The starting design was a 114-residue nanobody (VHH) set against a mostly helical surface of the head-to-tail adaptor from Dclasvirinae, whose sequence here may be a single domain. All structures and effects on binding came from computation, and none was measured.

Target sequence: MASEADVQLFKTHLSGVDGIWEDSKISDTIDALGSVSKAVRAYWSEVVNTTYLLTDVSESGSSRNATIIYRNAMEQLQRWDGIIKEEDAKQEAETVGTVRFNRISRNFSS

Starting nanobody: QVQLVETGGGLVQPGGSLRLSCTASGFPLSLFSATWYRQAPGKQRELVAVIDSRGDSTNYTDSVRGRFTISRDNTKNMVYLQMNSLKPEDTAVYYCNVNSPLSWGQGTQVTVSS

Predicted structure:
């Protein structure tokens, strides 16, 4: 369940970004994806898709701004993929430390 | 855990038509833009079409523009790709995607052969 604190954390991660989502979409996305980190990644994925929707407009000075926005969004996707990977690994390490050895590689003992 | 299911592929003659469908159980596709990608044997996966979350804006790769139409029905949690005037070079596995997922589904095979 997305809290007001989760919504604020999302906004903090996007500080200085114009045109972020309304609070209801932020909350719904956190609920659907299960974490603030995944919701922030989803925002940047939508910037990538939105930029593609606009690409058939003129390649003038405004098109240069769209290119910069696209490149930044791709960089942010990579950054947030790394953050999510670290979060997933931390959760998996806690699980392994508690219970399971049979989840080790399928190349085990062959 | 978003799992997308693509259906509607098949074998069709050149000039024919197919309609692909995409849905996910338990996940509201309406939160995001949706894309169709395709991957032909030996080629990289390429973007085909994109539609915004409300269905107001679309764009297409040049090779399908005017022949393919992406659409959505958010009340049914569905995204579609209508493919007309199909050509042999459209032969590929087609994938639906929302929010650049962590994994790809199995896709749906489209084969255009005379």

With each chain numbered sequentially, the binder's CDR1 lay along the target from Lys25 to Asn49, making contact through Phe27, Leu31, Phe32 and Ser33. Its CDR2 residues Val50, Ser57 and Asn59 gathered around target Leu53, and framework Leu47 rested on target Tyr52. In CDR3, Asn99 and Ser100 met target Ala42 and Arg41. Each variant was built on and compared with the parent sequence, meaning the best design up to that point.

V50W replaced a binder valine that rested on target Leu53. Set against the parent sequence, the variant was predicted to be a weaker binder. Tryptophan reached target Asn49 as well as Leu53, but the pose shifted, suggesting that the ring could not fit without displacing the nanobody.

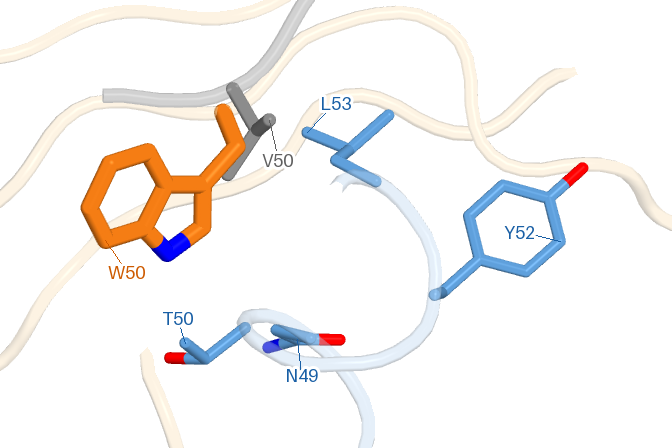
V50W near target Asn49, Thr50, Tyr52 and Leu53, with the old side chain gray, the new one orange and target residues blue. Dashes in these pictures mark polar contacts in a single prediction; the text counts only contacts that most of the models share.

F32L exchanged the CDR1 ring lying against target Thr29, Ala42 and Glu46. With it, the binder was expected to bind about as before. Leucine kept Ala42 and Glu46 and traded Thr29 for target Trp21, while binder Leu102 met target Arg41. A sizeable aliphatic group apparently served as well as the ring, and the parent sequence stayed.

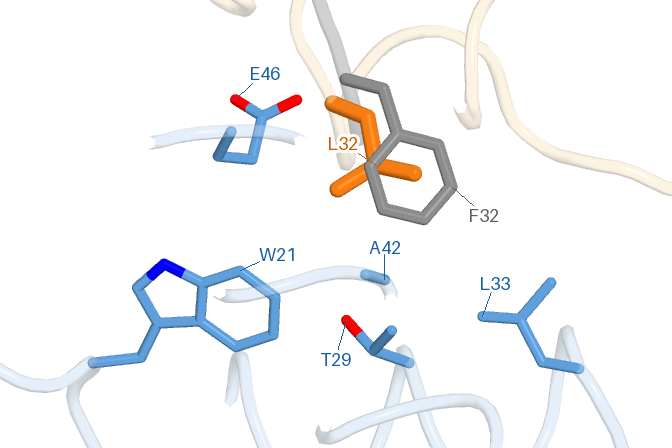
F32L with target Trp21, Thr29, Leu33, Ala42 and Glu46.

L31I altered a binder leucine that packed against target Asp28 and hydrogen-bonded through its backbone to target Lys25. Predicted binding was far weaker than that of the parent sequence. The complex could no longer be modelled with confidence. Isoleucine is just as hydrophobic but branches next to the backbone, so shape may have been the problem.

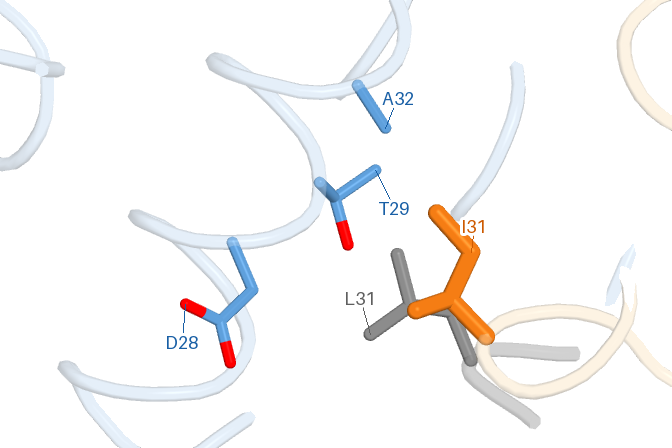
L31I with target Asp28, Thr29 and Ala32.

S57K lengthened a CDR2 serine that sat against target Leu53. The replacement produced tighter predicted binding, and the variant became the parent sequence. Lysine only grazed Leu53, so direct contacts did not explain the gain. Its positive charge may have suited a target rich in acidic residues, though no salt bridge appeared.

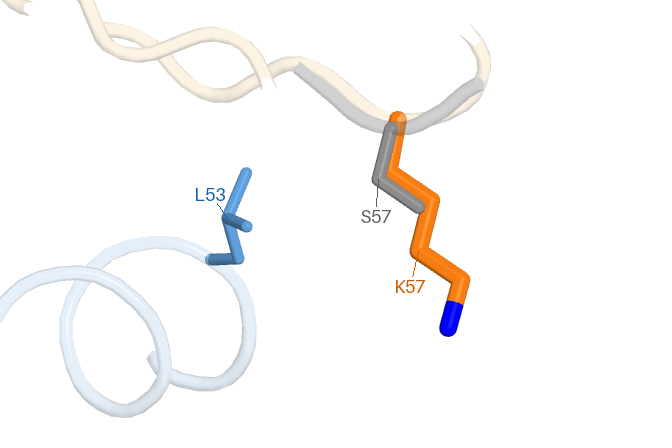
S57K beside target Leu53.

L31H put an imidazole in place of the binder leucine beside target Lys25 and Asp28. The modelled complex showed impaired binding. Histidine kept the backbone bond to Lys25, packed against that residue and hydrogen-bonded to Asp28. Elsewhere, the backbone of binder Asn99 bonded to target Ser45, while binder Val50 lost target Tyr52. As with isoleucine, leucine's particular fit seemed hard to reproduce, even with added hydrogen bonds.

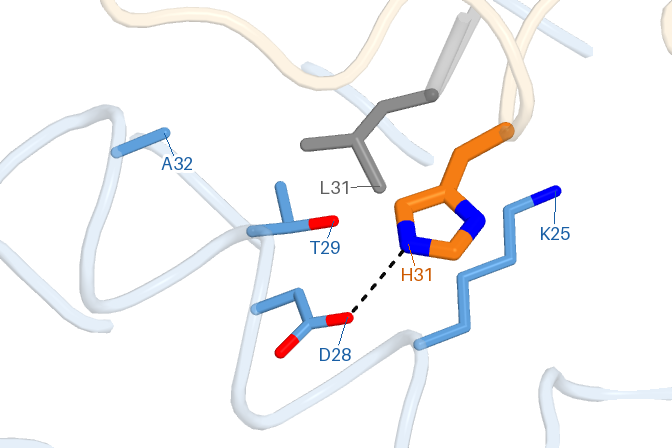
L31H with target Lys25, Asp28, Thr29 and Ala32.

S33Y enlarged a CDR1 serine that hydrogen-bonded to target Glu46 and Asn49, with its backbone also bonding to Glu46. The replacement sharply reduced predicted affinity. No reliable pose emerged. Tyrosine also has a hydroxyl, but carries it on a long ring that probably had no room so close to the target helix.

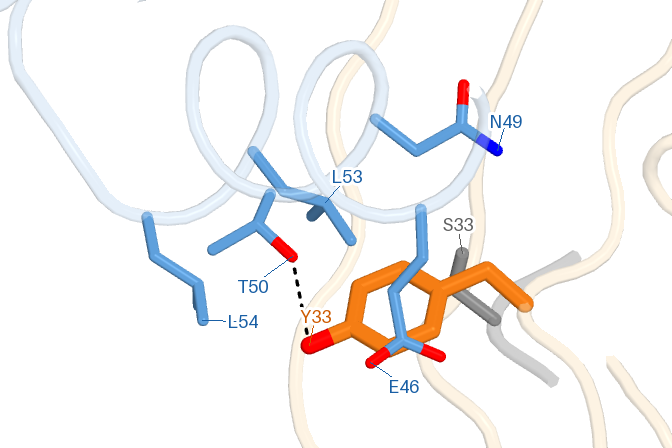
S33Y with target Glu46, Asn49, Thr50, Leu53 and Leu54.

G33 was then tried at the same binder position: S33G removed the side chain that bonded to target Glu46 and Asn49. The variant was a weaker binder than the parent sequence in the prediction. Glycine lost Glu46 and barely reached Asn49. New hydrogen bonds from binder Thr35 to target Asn49 and from the binder's Asn99 backbone to target Ser45 did not compensate. The site seemed to need a hydroxyl as well as small size.

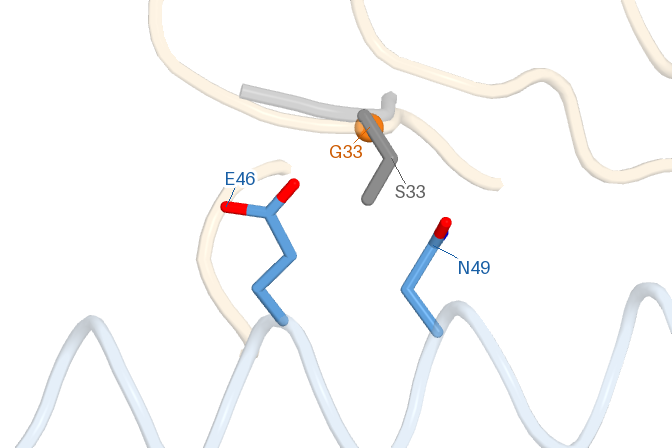
S33G with target Glu46 and Asn49.

N99L replaced a polar CDR3 residue resting on target Ala42. With it, the binder was expected to bind more avidly, and this became the parent sequence. Leucine kept Ala42 and also reached target Leu33. Both are nonpolar, so a hydrocarbon side chain probably covered them better than an amide of similar size.

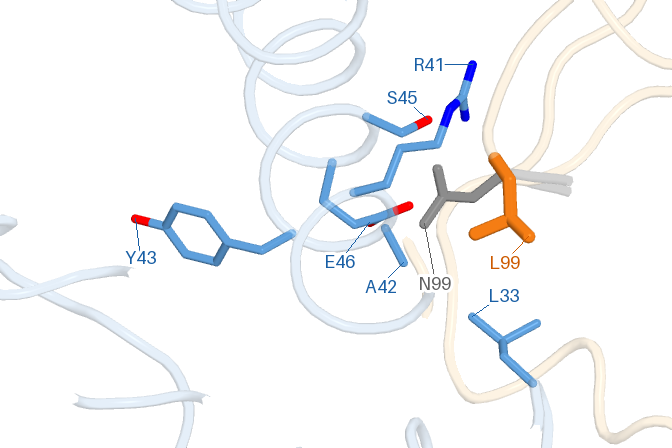
N99L with target Leu33, Arg41, Ala42, Tyr43, Ser45 and Glu46.

F27V+V50F+I51L changed binder Phe27, which lay on target Ala32 and Leu33, Val50, which lay on target Tyr52 and Leu53, and Ile51, which grazed Leu53. Computed binding was weaker than the parent sequence's. Val27 barely met Leu33, Phe50 contacted target Asn49, Thr50 and Leu53 but not Tyr52, and Leu51 had no lasting contact. Binder Ser100 gained a hydrogen bond to Asn49, but binder Ser33 stopped packing there and binder Asn59 lost its bond to the Tyr52 backbone. Lost coverage at 27 and crowding at 50 were both plausible, and could not be separated.

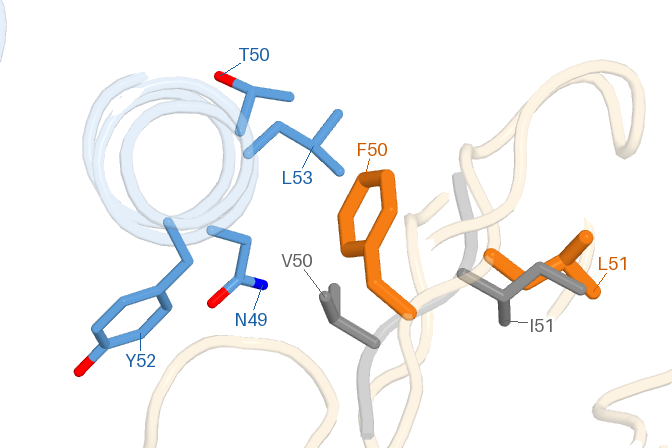
V50F+I51L with target Asn49, Thr50, Tyr52 and Leu53.

L99G stripped away the binder leucine covering target Leu33 and Ala42. It produced looser predicted binding. Glycine only brushed target Ala42 and Ser45, and the backbone of binder Ser100 lost its bond to Ser45, although binder Pro101 met target Arg41. This supported a role for nonpolar bulk at 99, with added loop flexibility a possible further cost.

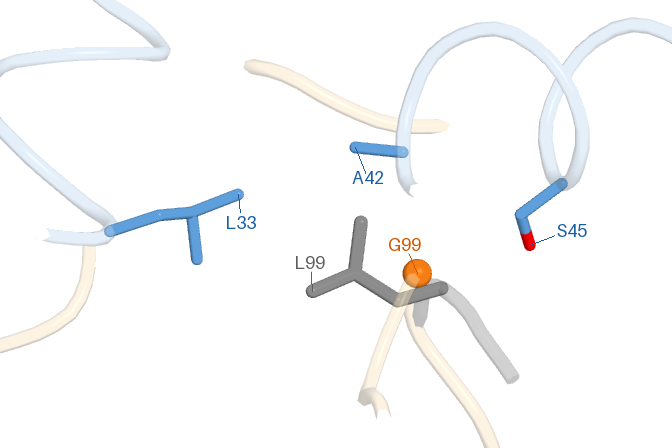
L99G with target Leu33, Ala42 and Ser45.

A34V+T58A+P101R changed binder Ala34 and Pro101, neither in regular contact with the target, and Thr58, which grazed target Leu53. The complex showed improved predicted binding, and all three were carried forward in the parent sequence. Val34 and Arg101 still made no regular contact, and Ala58 still grazed Leu53. However, binder Phe32 moved from target Ala42 to Leu33, and binder Ser100 gained a hydrogen bond to target Ser45. The benefit may have come indirectly, through how the loops sat.

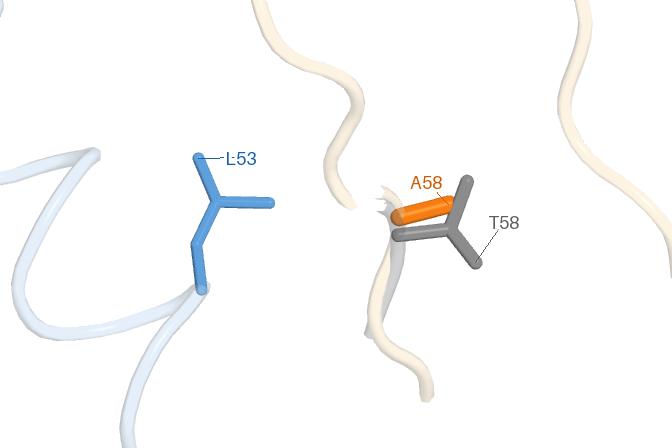
T58A beside target Leu53.

P28V+L31Q+L99Q replaced binder Pro28, on target Ala32, Leu31, beside target Lys25 and Asp28, and Leu99, which packed on target Ala42 and bonded through its backbone to target Arg41. The combination greatly reduced predicted affinity. It gave no trustworthy pose. Making both leucines polar was a likely cause, given the earlier variants at those positions, but losing the rigid proline could also have contributed.

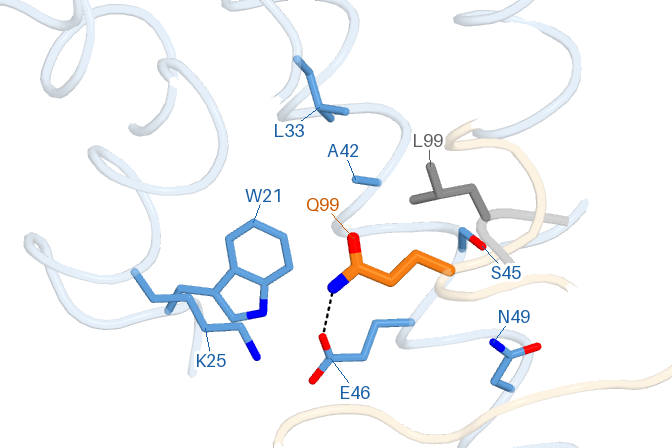
L99Q with target Trp21, Lys25, Leu33, Ala42, Ser45, Glu46 and Asn49.

A58T restored threonine where the binder's alanine lightly touched target Leu53. The variant was computed to be about equivalent to the parent sequence, which was kept. Threonine made the same marginal contact. The earlier three-part gain therefore probably came from A34V, P101R or both.

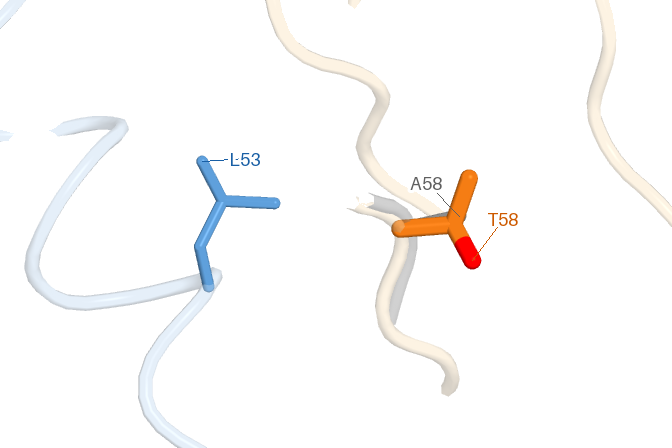
A58T beside target Leu53.

S30G+K57R+A58T changed binder Ser30, which had no regular target contact, Lys57, which brushed target Leu53 and Leu54, and Ala58, which brushed Leu53. With these, the binder was expected to bind much as before, and the parent sequence stood. Arg57 packed against Leu53, Gly30 and Thr58 behaved like their predecessors, and binder Asn59 lost a hydrogen bond to the backbone of target Thr55. The result was consistent with either long cation serving at 57, although offsetting effects remained possible.

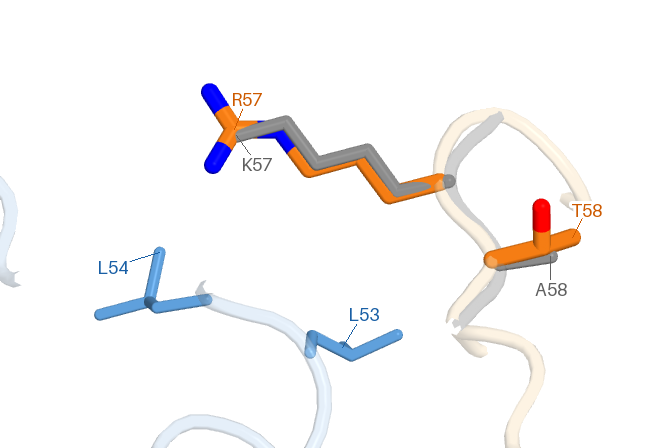
K57R+A58T with target Leu53 and Leu54.

V50K introduced a charge where the binder's valine lay against target Tyr52 and Leu53. Modelled binding was much weaker than that of the parent sequence. No dependable placement of the nanobody was found. Lysine probably brought too much length, and a charge that was costly to bury, into a close hydrophobic contact.

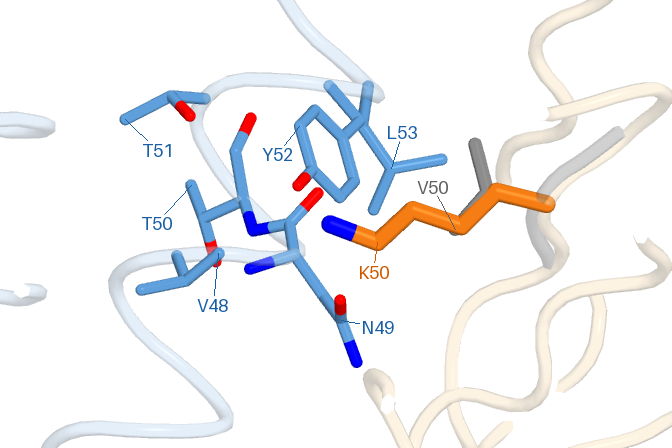
V50K laid onto the parent sequence's pose, with target Val48, Asn49, Thr50, Thr51, Tyr52 and Leu53.

S33T+I51R+A58S altered binder Ser33, which bonded to target Glu46 and packed on target Asn49, along with Ile51 and Ala58, both at the edge of target Leu53. Together they produced looser computed binding. Thr33 kept the serine's contacts, Ser58 still grazed Leu53, Arg51 made no lasting contact, and binder Asp52 came to rest on Leu53. These contacts did not explain the loss. Position 51 usually faces into the nanobody's core, where arginine might disturb CDR2, but that replacement was not tested alone.

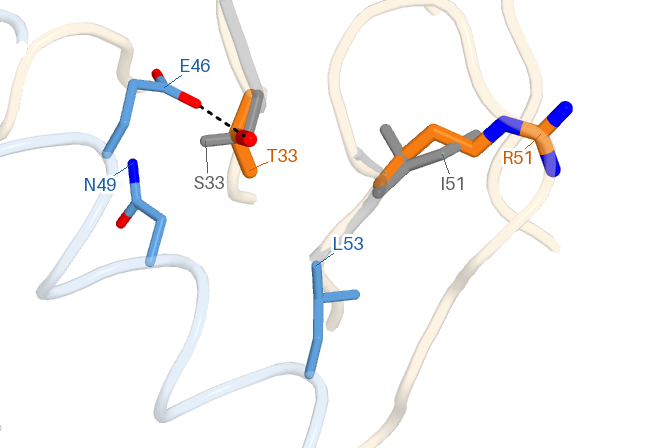
S33T+I51R with target Glu46, Asn49 and Leu53.

V50A trimmed the binder valine that contacted target Tyr52 and Leu53. The predicted complex showed impaired binding. Alanine still touched both residues, but presumably filled the space less completely. Since larger and charged side chains had also fared worse, valine seemed well matched to the site in both size and character.

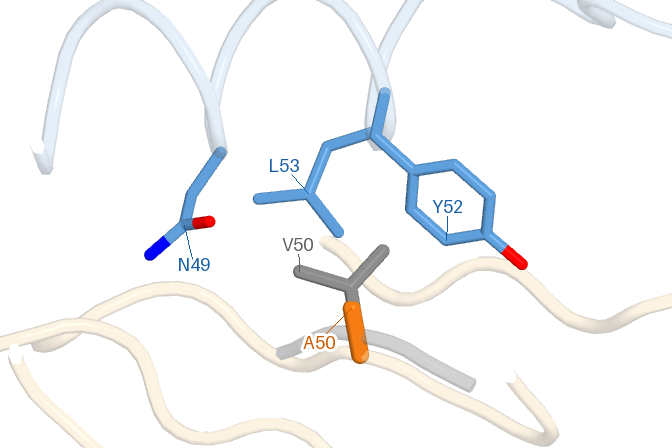
V50A with target Asn49, Tyr52 and Leu53.

R54S shortened a CDR2 arginine that had no regular contact with the target. The replacement was roughly neutral for predicted affinity and was not kept. Serine made no regular contact either. Losing this positive charge seemed to cost little, so any charge benefit at 57 probably depended on location.

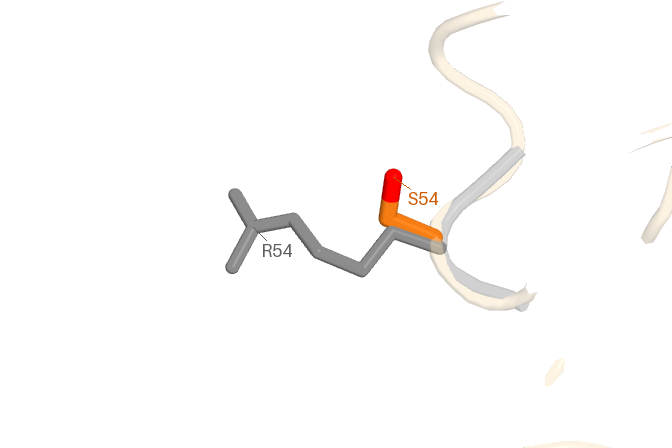
R54S, with no target residue near enough to be drawn.

The best design overall was the A34V+T58A+P101R variant, which also carried S57K and N99L. Its predicted binding was far better than that of the starting design, and its interface was modelled with confidence.

Final nanobody: QVQLVETGGGLVQPGGSLRLSCTASGFPLSLFSVTWYRQAPGKQRELVAVIDSRGDKANYTDSVRGRFTISRDNTKNMVYLQMNSLKPEDTAVYYCNVLSRLSWGQGTQVTVSS

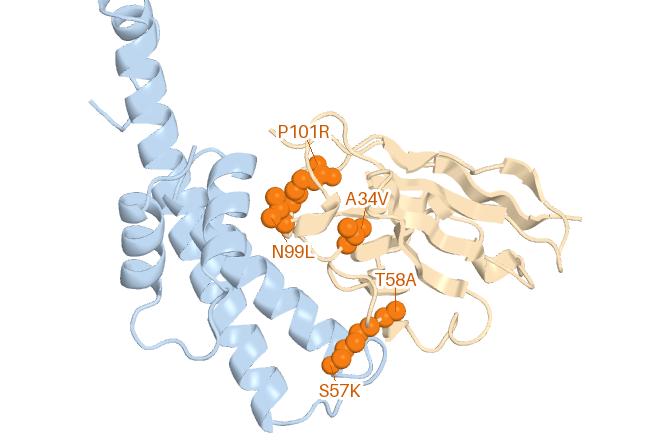
The whole final complex, with the target pale blue, the binder pale orange and side chains that differ from the start as orange spheres.

The predictions favored a binder that covered two nonpolar patches on this target. Around target Ala32, Leu33 and Ala42, that meant binder Phe27, Pro28, phenylalanine or leucine at 32, and leucine at 99 in preference to asparagine or glycine. At target Tyr52 and Leu53, it meant a compact valine at binder position 50, flanked by Leu47 and Asn59. Binder position 31 did best with leucine against target Asp28.

The polar contacts came from a small hydroxyl side chain at binder position 33 facing target Glu46, from Ser100 at target Arg41 and Ser45, and from Asn59 at the backbone of target Tyr52 and Thr55. A long cation at 57 was favored, as was the Val34 and Arg101 pair, while 54 and 58 tolerated the changes tried alone. Binder Asp62 remained close to the like charge of target Asp56, an untested place to improve. The predictions argued against rings at 33 or 50, lysine or alanine at 50, glycine at 33 or 99, and any of the tested departures from leucine at 31.